# Substitutions in a minibinder against a Streptomyces HEAT repeat protein

The target is a HEAT repeat domain-containing protein from Streptomyces, possibly a single domain of it. The site lies mainly on its N-terminal helices, where nonpolar and aromatic side chains are bordered by arginines.

Target sequence: MVRACARYVVRQHGVDPLPWYRRRCGEPGDPALPPGAAIGLAECGERADAALLWPLLAHPVPGVRARAVAGLRTLDVTDTPRLLPLLEDTAPGVVRETTMLLLPSARSLDPGRLAARLAPDRPRHIRAAAFRLLDAYGGLERLRAAVALLEDPDPRLRFRAEQSIRHWRPSADLPRGHPEAAQLLRISRHLFSPREYRGRQWEIGTVG

Starting binder, 71 residues: REFSLEEFLEIMDYFVRIYGDRLARSPKFRRFRAAVLNSGKTEFSEDEFLELMEHLPDITYDVLNDDDDDD

The predicted pose of the binder on its target:
């Protein structure tokens, strides 16, 4: 809203801001680049303008990196190999934007590598992003990740893990009596009433 | 074309009118306005105008969302 108002004023003064966005984003080494220019480029520009956003992912200012990722998402442009390193960014905003961009394609990610990022000695923002992606990945990988986080040091992440387990259901392709699924539900049985737990056991085929 | 300092001051006043006195009293906005005035420039190129007009909404957004603590 605020950026749209500023662009409206610029246009009322007879100026098209798009060529300026293209030029400024084409100067990826400028430490004074306004972070909003990356969003302006994406909102006013074309999908091909993503070419100007990719170099900004290496910019020293975290706000510019995060806005460049947001710009790529606005243009509906994804390149998983180029985005994966940003899931390890020191800035939480960069990791959050990258996670949002990758969520629709979570199934294309390597769940083992994501799960490694759940280690409790990793920064909270990295653990939270890894879980968001594994939760979106679904199936047994989701259940495994959520159970791993039941003793996470962060209480908000523990709560998200508990909610994920409570709403988990076996996928159609999970073999009946799957031993790991049974074990993971057993570890998390305190999250269910006895009736709910027995219902989950019936759903995965470990009783009856 | 050239854009006068007076034109830009009018734009900043317009933003204050829309977004309120919280913007006008913000240290971030006041420093920005002072920097423009202290530049000594009374006219701006199109490039300079666009640079200023990209900073203004960023400052305004930050003032309006000052208590943002996203992880």
């Amino acid at each position: 809203m605020v950026r749209a108002c500023a662009r409206y004023v610029v246009r009322q003064h007879g100026v098209d801001p798009l060529p300026w966005y293209r030029r400024r984003c084409g100067e990826p080494g400028d430490p004074a680049l306004p972070p909003g220019a990356a969003i302006g480029l994406a909102e006013c520009g074309e999908r091909a303008d993503a070419a100007l956003l990719w170099p900004l992912l290496a910019h020293p200012v975290p706000g510019v990196r995060a806005r460049a990722v947001a710009g790529l998402r606005t243009l509906d442009v994804t390149d998983t190999p180029r985005l994966l390193p940003l899931l390890e960014d020191t800035a939480p905003g960069v990791v959050r934007e990258t996670t949002m961009l990758l969520l629709p394609s979570a199934r294309s990610l390597d769940p083992g590598r994501l799960a490694a990022r759940l280690a409790p000695d990793r920064p909270r923002h990295i653990r939270a992003a890894a879980f968001r992606l594994l939760d979106a990945y679904g199936g047994l990988e989701r259940l495994r990740a959520a159970v791993a986080l039941l003793e996470d040091p962060d209480p908000r992440l523990r709560f998200r893990a508990e909610q994920s387990i409570r709403h988990w259901r076996p996928s159609a392709d999970l073999p009946r009596g799957h031993p790991e699924a049974a074990q993971l539900l057993r570890i998390s049985r305190h999250l269910f009433s006895p009736r709910e737990y027995r219902g989950r056991q019936w759903e995965i085929g470990t009783v009856g | 074309r050239e854009f006068s300092l007076e034109e830009f001051l009018e734009i900043m006043d317009y933003f204050v009118r829309i977004y309120g006195d919280r913007l006008a009293r913000s240290p971030k906005f006041r420093r920005f306005r002072a920097a423009v005035l202290n530049s000594g420039k009374t006219e701006f190129s199109e490039d300079e105008f666009l640079e200023l007009m990209e900073h203004l909404p960023d400052i305004t957004y930050d003032v309006l969302n000052d208590d943002d603590d996203d992880d």

All structures and binding outcomes here come from computational prediction, and none is measured. The binder meets the site chiefly through its first and fourth helices. Each step alters the reference, meaning the best design so far.

## Step 1: Position 19

In this binder, changing tyrosine 19 to methionine greatly reduces predicted binding. Both side chains rest against target Val2 from helix 1. Elsewhere, contacts with target Arg67 appear, but those with Val9, Pro34 and the Ala37 backbone go. The rigid ring may brace the interface in a way that flexible methionine cannot. Tyr19 stays.

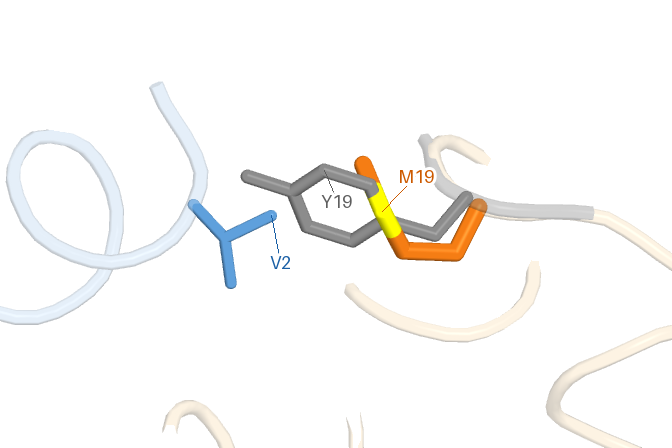
Tyrosine 19 to methionine near target Val2, with the old binder laid onto the new pose, the old side chain gray, the new one orange and target residues blue. The close-ups each come from a single predicted structure, whose polar contacts are dashed; only those that persist from model to model count as bonds in the text.

## Step 2: Positions 3 and 57

For phenylalanine 3 to leucine with proline 57 to glycine, the computed call is worse. In the binder's N-terminal loop, residue 3 trades target Val15 for His13. In helix 4, Pro57 lies against target Val2, Arg3 and Ala6, whereas glycine only grazes Val2. Glycine may also loosen the helix, but the two effects cannot be separated. Neither substitution is kept.

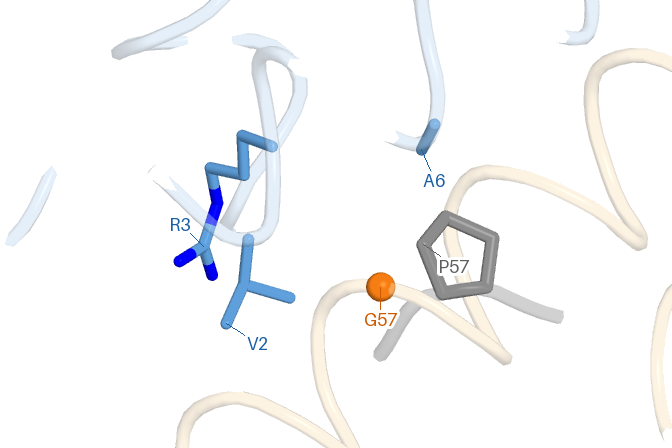
Proline 57 to glycine, with target Val2, Arg3 and Ala6.

## Step 3: Position 61

As a result of changing tyrosine 61 to glutamate, the binder gains predicted affinity. The helix 4 tyrosine hardly reaches target Val2 and Arg3. Glutamate lies against both and forms a salt bridge with Arg3, which binder Glu54 now pairs with too. A negative charge plausibly suits this arginine-rich edge better than a loosely engaged ring. This variant becomes the reference.

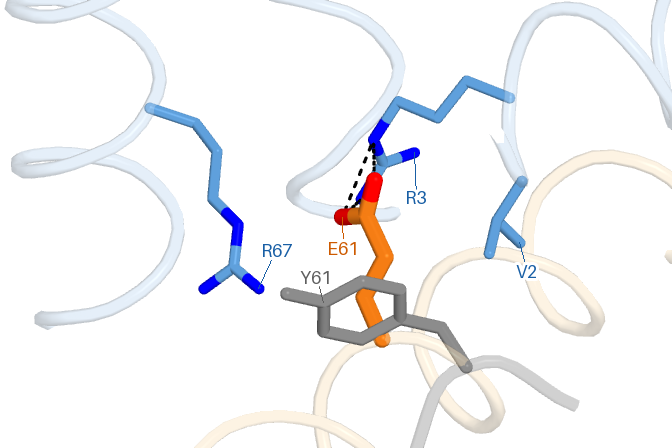
Tyrosine 61 to glutamate, with target Val2, Arg3 and Arg67.

## Step 4: Positions 11 and 61

According to the prediction, the variant with isoleucine 11 to histidine and glutamate 61 to glutamine binds far worse than the reference. The pose shifts. In helix 1, residue 11 keeps target Val9 but exchanges His13 for Gln12. Neutral Gln61 gives up the Arg3 salt bridge and hydrogen bonds to target Glu97. The lost charge, the more polar residue against Val9, or both could be responsible. The reference stands.

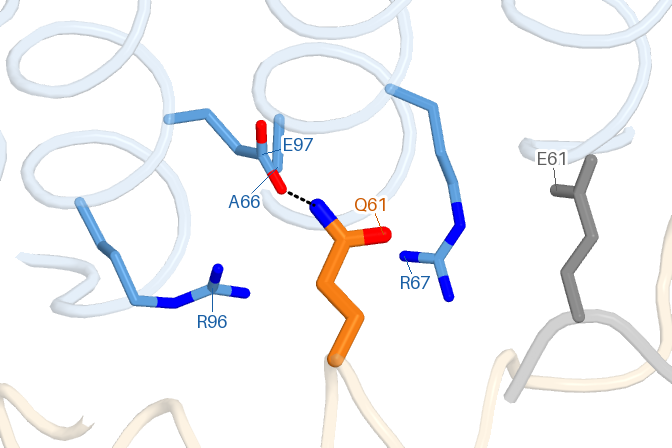
Glutamate 61 to glutamine near target Arg67, Arg96 and Glu97, with the old binder laid onto the new pose.

## Step 5: Position 54

Here, changing glutamate 54 to phenylalanine boosts modelled binding. The helix 4 glutamate touches target Trp20, Tyr21 and Pro34, hydrogen bonds to Tyr21 and pairs with Arg3. Phenylalanine keeps Trp20 and Tyr21 and reaches Ala6, Arg7, Val10 and Pro17. Filling this largely nonpolar pocket with a ring appears to outweigh the lost polar bonds, including binder Asp58's salt bridge to Arg3. Phe54 is carried forward.

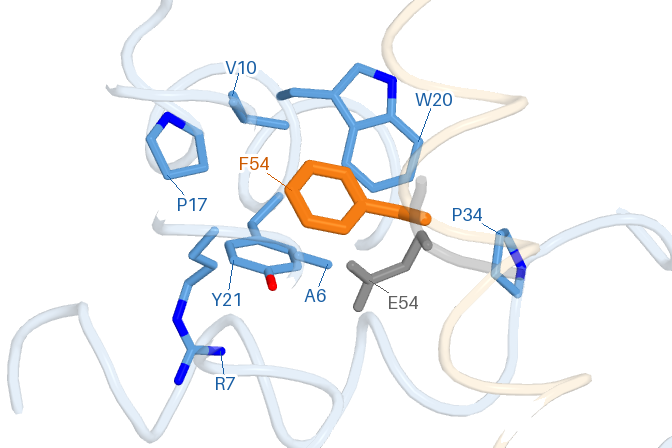
Glutamate 54 to phenylalanine, with target Ala6, Arg7, Val10, Pro17, Trp20, Tyr21 and Pro34.

## Step 6: Position 50

Leucine 50 to alanine draws a predicted call of worse. One helical turn from Phe54, leucine spans target Val10, Val15 and Trp20, while alanine reaches only Trp20. The short side chain probably leaves a gap beside the two valines. Leu50 is retained.

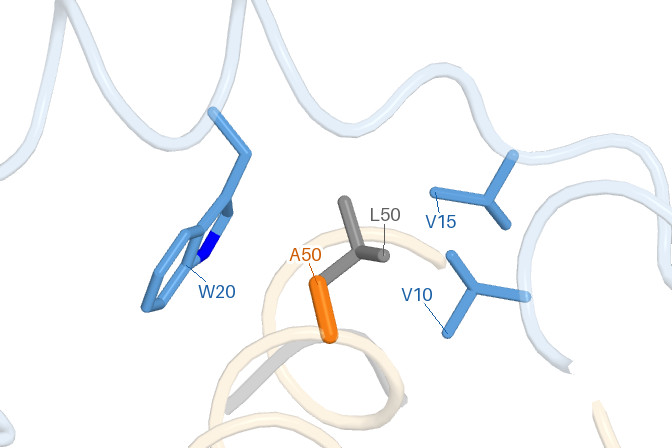
Leucine 50 to alanine, with target Val10, Val15 and Trp20.

## Step 7: Positions 47 and 57

With aspartate 47 to asparagine and proline 57 to alanine, predicted affinity rises. In helix 4, residue 47's salt bridge to target Arg23 becomes a hydrogen bond, and Ala57 only brushes Val2 and Ala6. Binder Phe49 regains target Val10 and Glu51 gains a hydrogen bond to Trp20, while His55 leaves Pro34.

The substituted residues' own contacts do not explain the gain. Alanine favors a helix more than proline or glycine does, which may help, but neither substitution is tested alone. Both enter the reference.

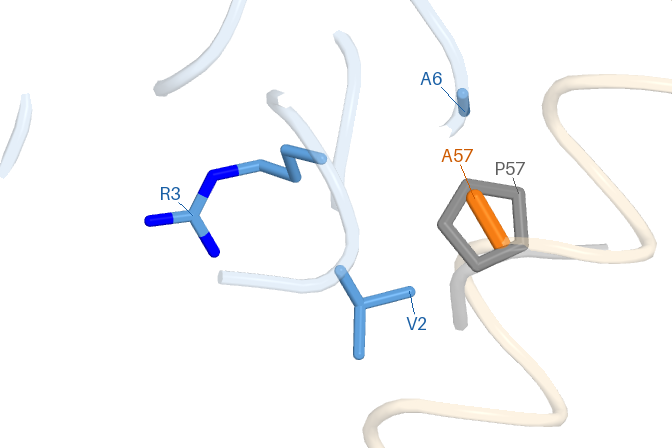
Proline 57 to alanine, with target Val2, Arg3 and Ala6.

## Step 8: Positions 50 and 58

The variant with leucine 50 to phenylalanine and aspartate 58 to glutamate is predicted to bind far worse than the reference. Phe50 keeps leucine's partners and adds target Pro17. Glu58, further along helix 4, keeps the hydrogen bond to the target Gly36 backbone and adds Pro34. These contacts do not account for the drop, though a second ring beside Phe54 might crowd the pocket. The pair is dropped.

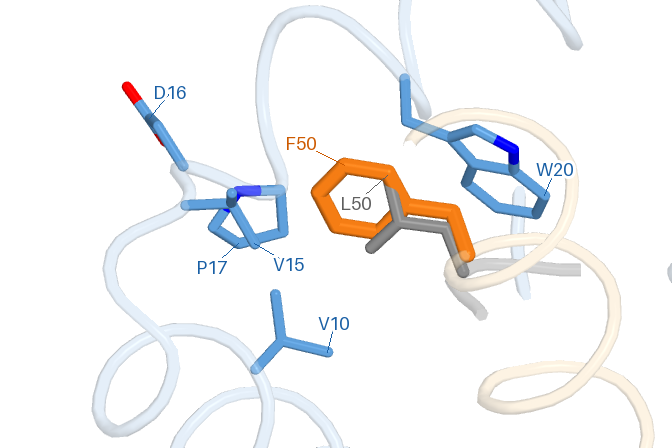
Leucine 50 to phenylalanine, with target Val10, Val15, Pro17 and Trp20.

## Step 9: Position 49

In this binder, changing phenylalanine 49 to tyrosine leaves predicted binding about the same. Either ring sits against target Val10 and His13, and tyrosine adds a hydrogen bond to His13. That bond may do little more than replace one to water. Phe49 stays.

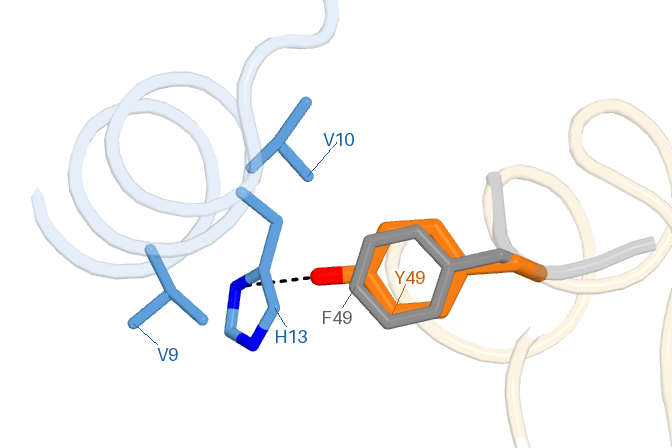
Phenylalanine 49 to tyrosine, with target Val9, Val10 and His13.

## Step 10: Positions 11 and 54

For isoleucine 11 to methionine with phenylalanine 54 to leucine, the computed call is far worse. Met11 preserves the contacts with target Val9 and His13. Leu54 holds only Trp20 and Tyr21, leaving Ala6, Arg7, Val10 and Pro17, and binder Glu51 loses its hydrogen bond to Trp20. An underfilled pocket is a plausible cause, though Met11 may contribute. Neither is adopted.

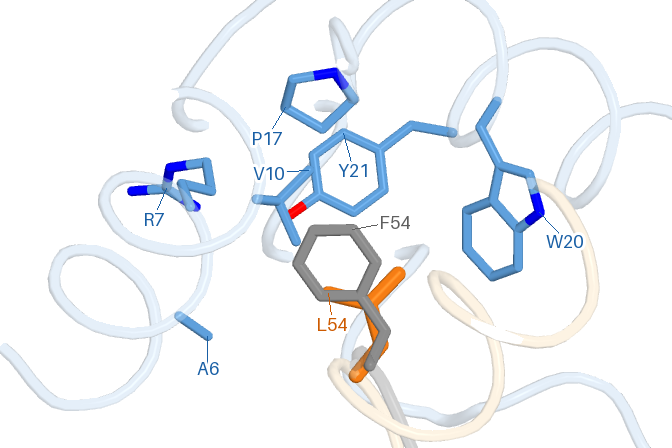
Phenylalanine 54 to leucine, with target Ala6, Arg7, Val10, Pro17, Trp20 and Tyr21.

## Step 11: Positions 3 and 54

As a result of phenylalanine 3 to asparagine and phenylalanine 54 to methionine, predicted affinity falls. Asn3 leaves target Val15 and scarcely meets His13. Met54, like leucine, reaches only Trp20 and Tyr21. Binder Glu7 gains a hydrogen bond to His13, but Ile11, Tyr14 and Phe49 each lose a contact. Removing either ring could explain the result, and both remain in the reference.

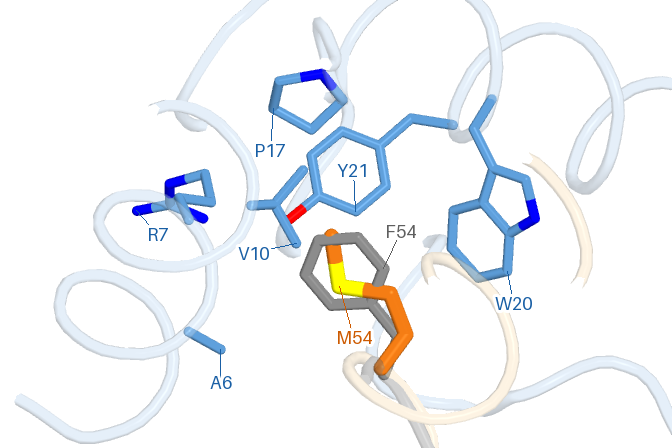
Phenylalanine 54 to methionine, with target Ala6, Arg7, Val10, Pro17, Trp20 and Tyr21.

## Step 12: Position 58

According to the prediction, the aspartate 58 to glutamate variant binds much like the reference. Either acid hydrogen bonds to the target Gly36 backbone, and glutamate also lies against Pro34 and Pro35. Its neutrality here points to Phe50, alone or in combination, as the problem in step 8. Asp58 stays.

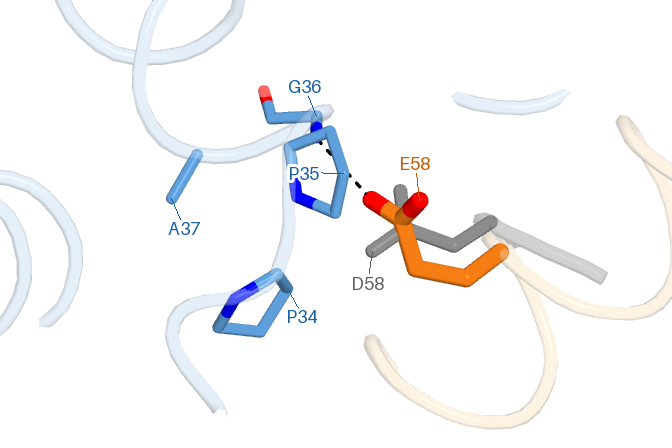
Aspartate 58 to glutamate, with target Pro34, Pro35, Gly36 and Ala37.

## Step 13: Position 18

Changing isoleucine 18 to leucine does not appreciably alter modelled binding. Both isomers only graze target Cys5 from helix 1, so their branching probably matters little. Ile18 is retained.

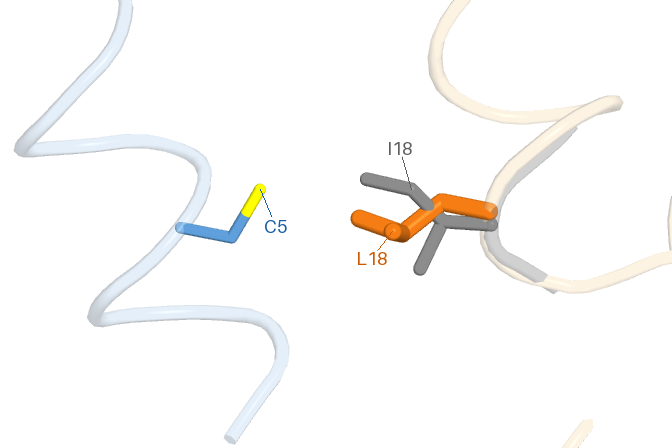
Isoleucine 18 to leucine, with target Cys5.

## Step 14: Position 1

For arginine 1 to leucine, the predicted call is no real difference. Charged or nonpolar, the binder's first residue makes only glancing contact with target His13, which suggests it contributes little. Arg1 stays.

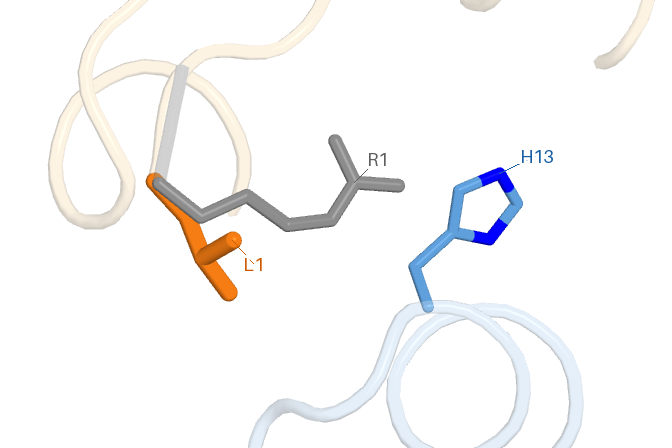
Arginine 1 to leucine, with target His13.

## Step 15: Position 71

With aspartate 71 to phenylalanine, predicted affinity is essentially neither gained nor lost. The binder's last residue gives up a salt bridge with target Arg156, and the ring finds no lasting partner. An exposed charge pair on a probably mobile tail may be worth little. Asp71 remains.

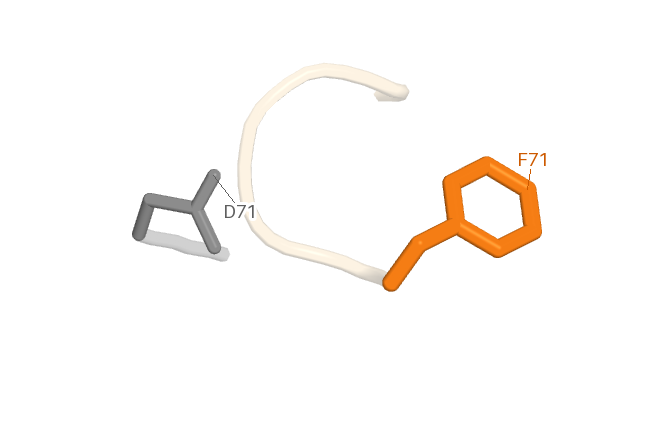
Aspartate 71 to phenylalanine, with the old binder laid onto the new pose and no target residue close enough to be drawn.

## Step 16: Position 15

The phenylalanine 15 to tryptophan variant is predicted to bind about as well as the reference. The larger ring keeps target Cys5 and Ala6 and extends to Val2. This helix 1 position seems to have room for more bulk without rewarding it. Phe15 stays.

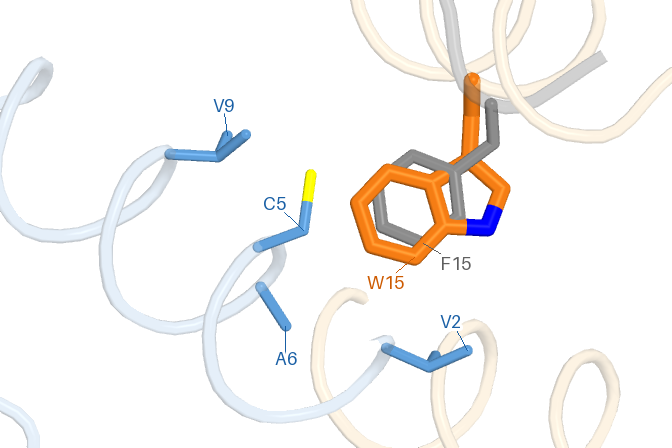
Phenylalanine 15 to tryptophan, with target Val2, Cys5, Ala6 and Val9.

## Step 17: Position 64

In this binder, changing leucine 64 to arginine leaves computed binding about level. Leucine skims target Val2 from helix 4, and arginine skims Met1 and Val2. The position seems too peripheral for the charge to matter. Leu64 is retained.

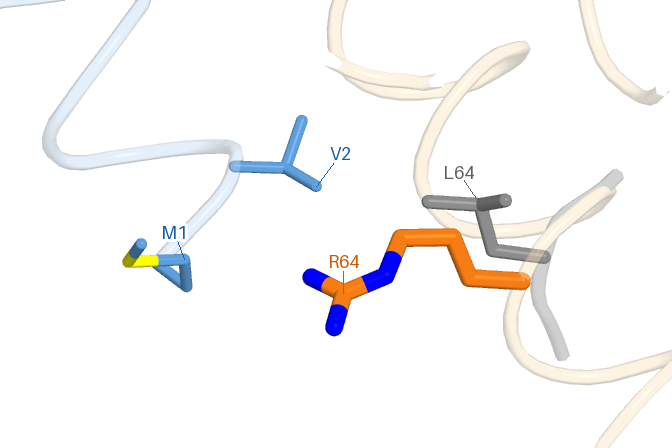
Leucine 64 to arginine, with target Met1 and Val2.

## The final design

The best design is the step 7 reference, carrying Asn47, Phe54, Ala57 and Glu61. It is predicted to bind far better than the start, with a confidently modelled interface.

Final sequence: REFSLEEFLEIMDYFVRIYGDRLARSPKFRRFRAAVLNSGKTEFSENEFLELMFHLADITEDVLNDDDDDD

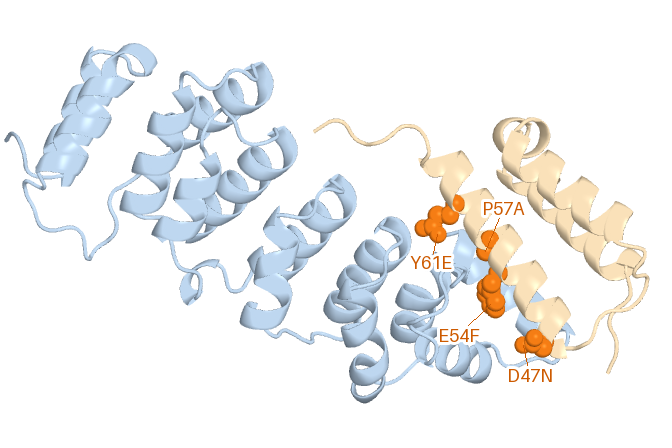
The final complex, with the target pale blue, the binder pale orange and the side chains that differ from the start as orange spheres.

## What this target wants from a binder

The predictions favor a well-fitted nonpolar center on binder helix 4: phenylalanine at 54, in the pocket by target Val10, Pro17, Trp20 and Tyr21, and leucine at 50, across Val10, Val15 and Trp20. At the edges, they favor glutamate at 61 facing target Arg3 and tyrosine at 19 against Val2. Asn47 and Ala57 are favored as a pair. Binder Phe3, Ile11, Phe15, Phe49 and Met53 complete the nonpolar face, with other aromatic rings tolerated at 15 and 49.

The predictions argue against methionine at 19 and alanine at 50, and probably phenylalanine at 50. Leucine or methionine at 54, glycine at 57, glutamine at 61 and replacements of Phe3 or Ile11 are also suspect, though each appears only alongside another substitution. The changes tried at 1, 18, 58, 64 and 71 matter little, and extra contacts alone do not reliably improve predicted binding.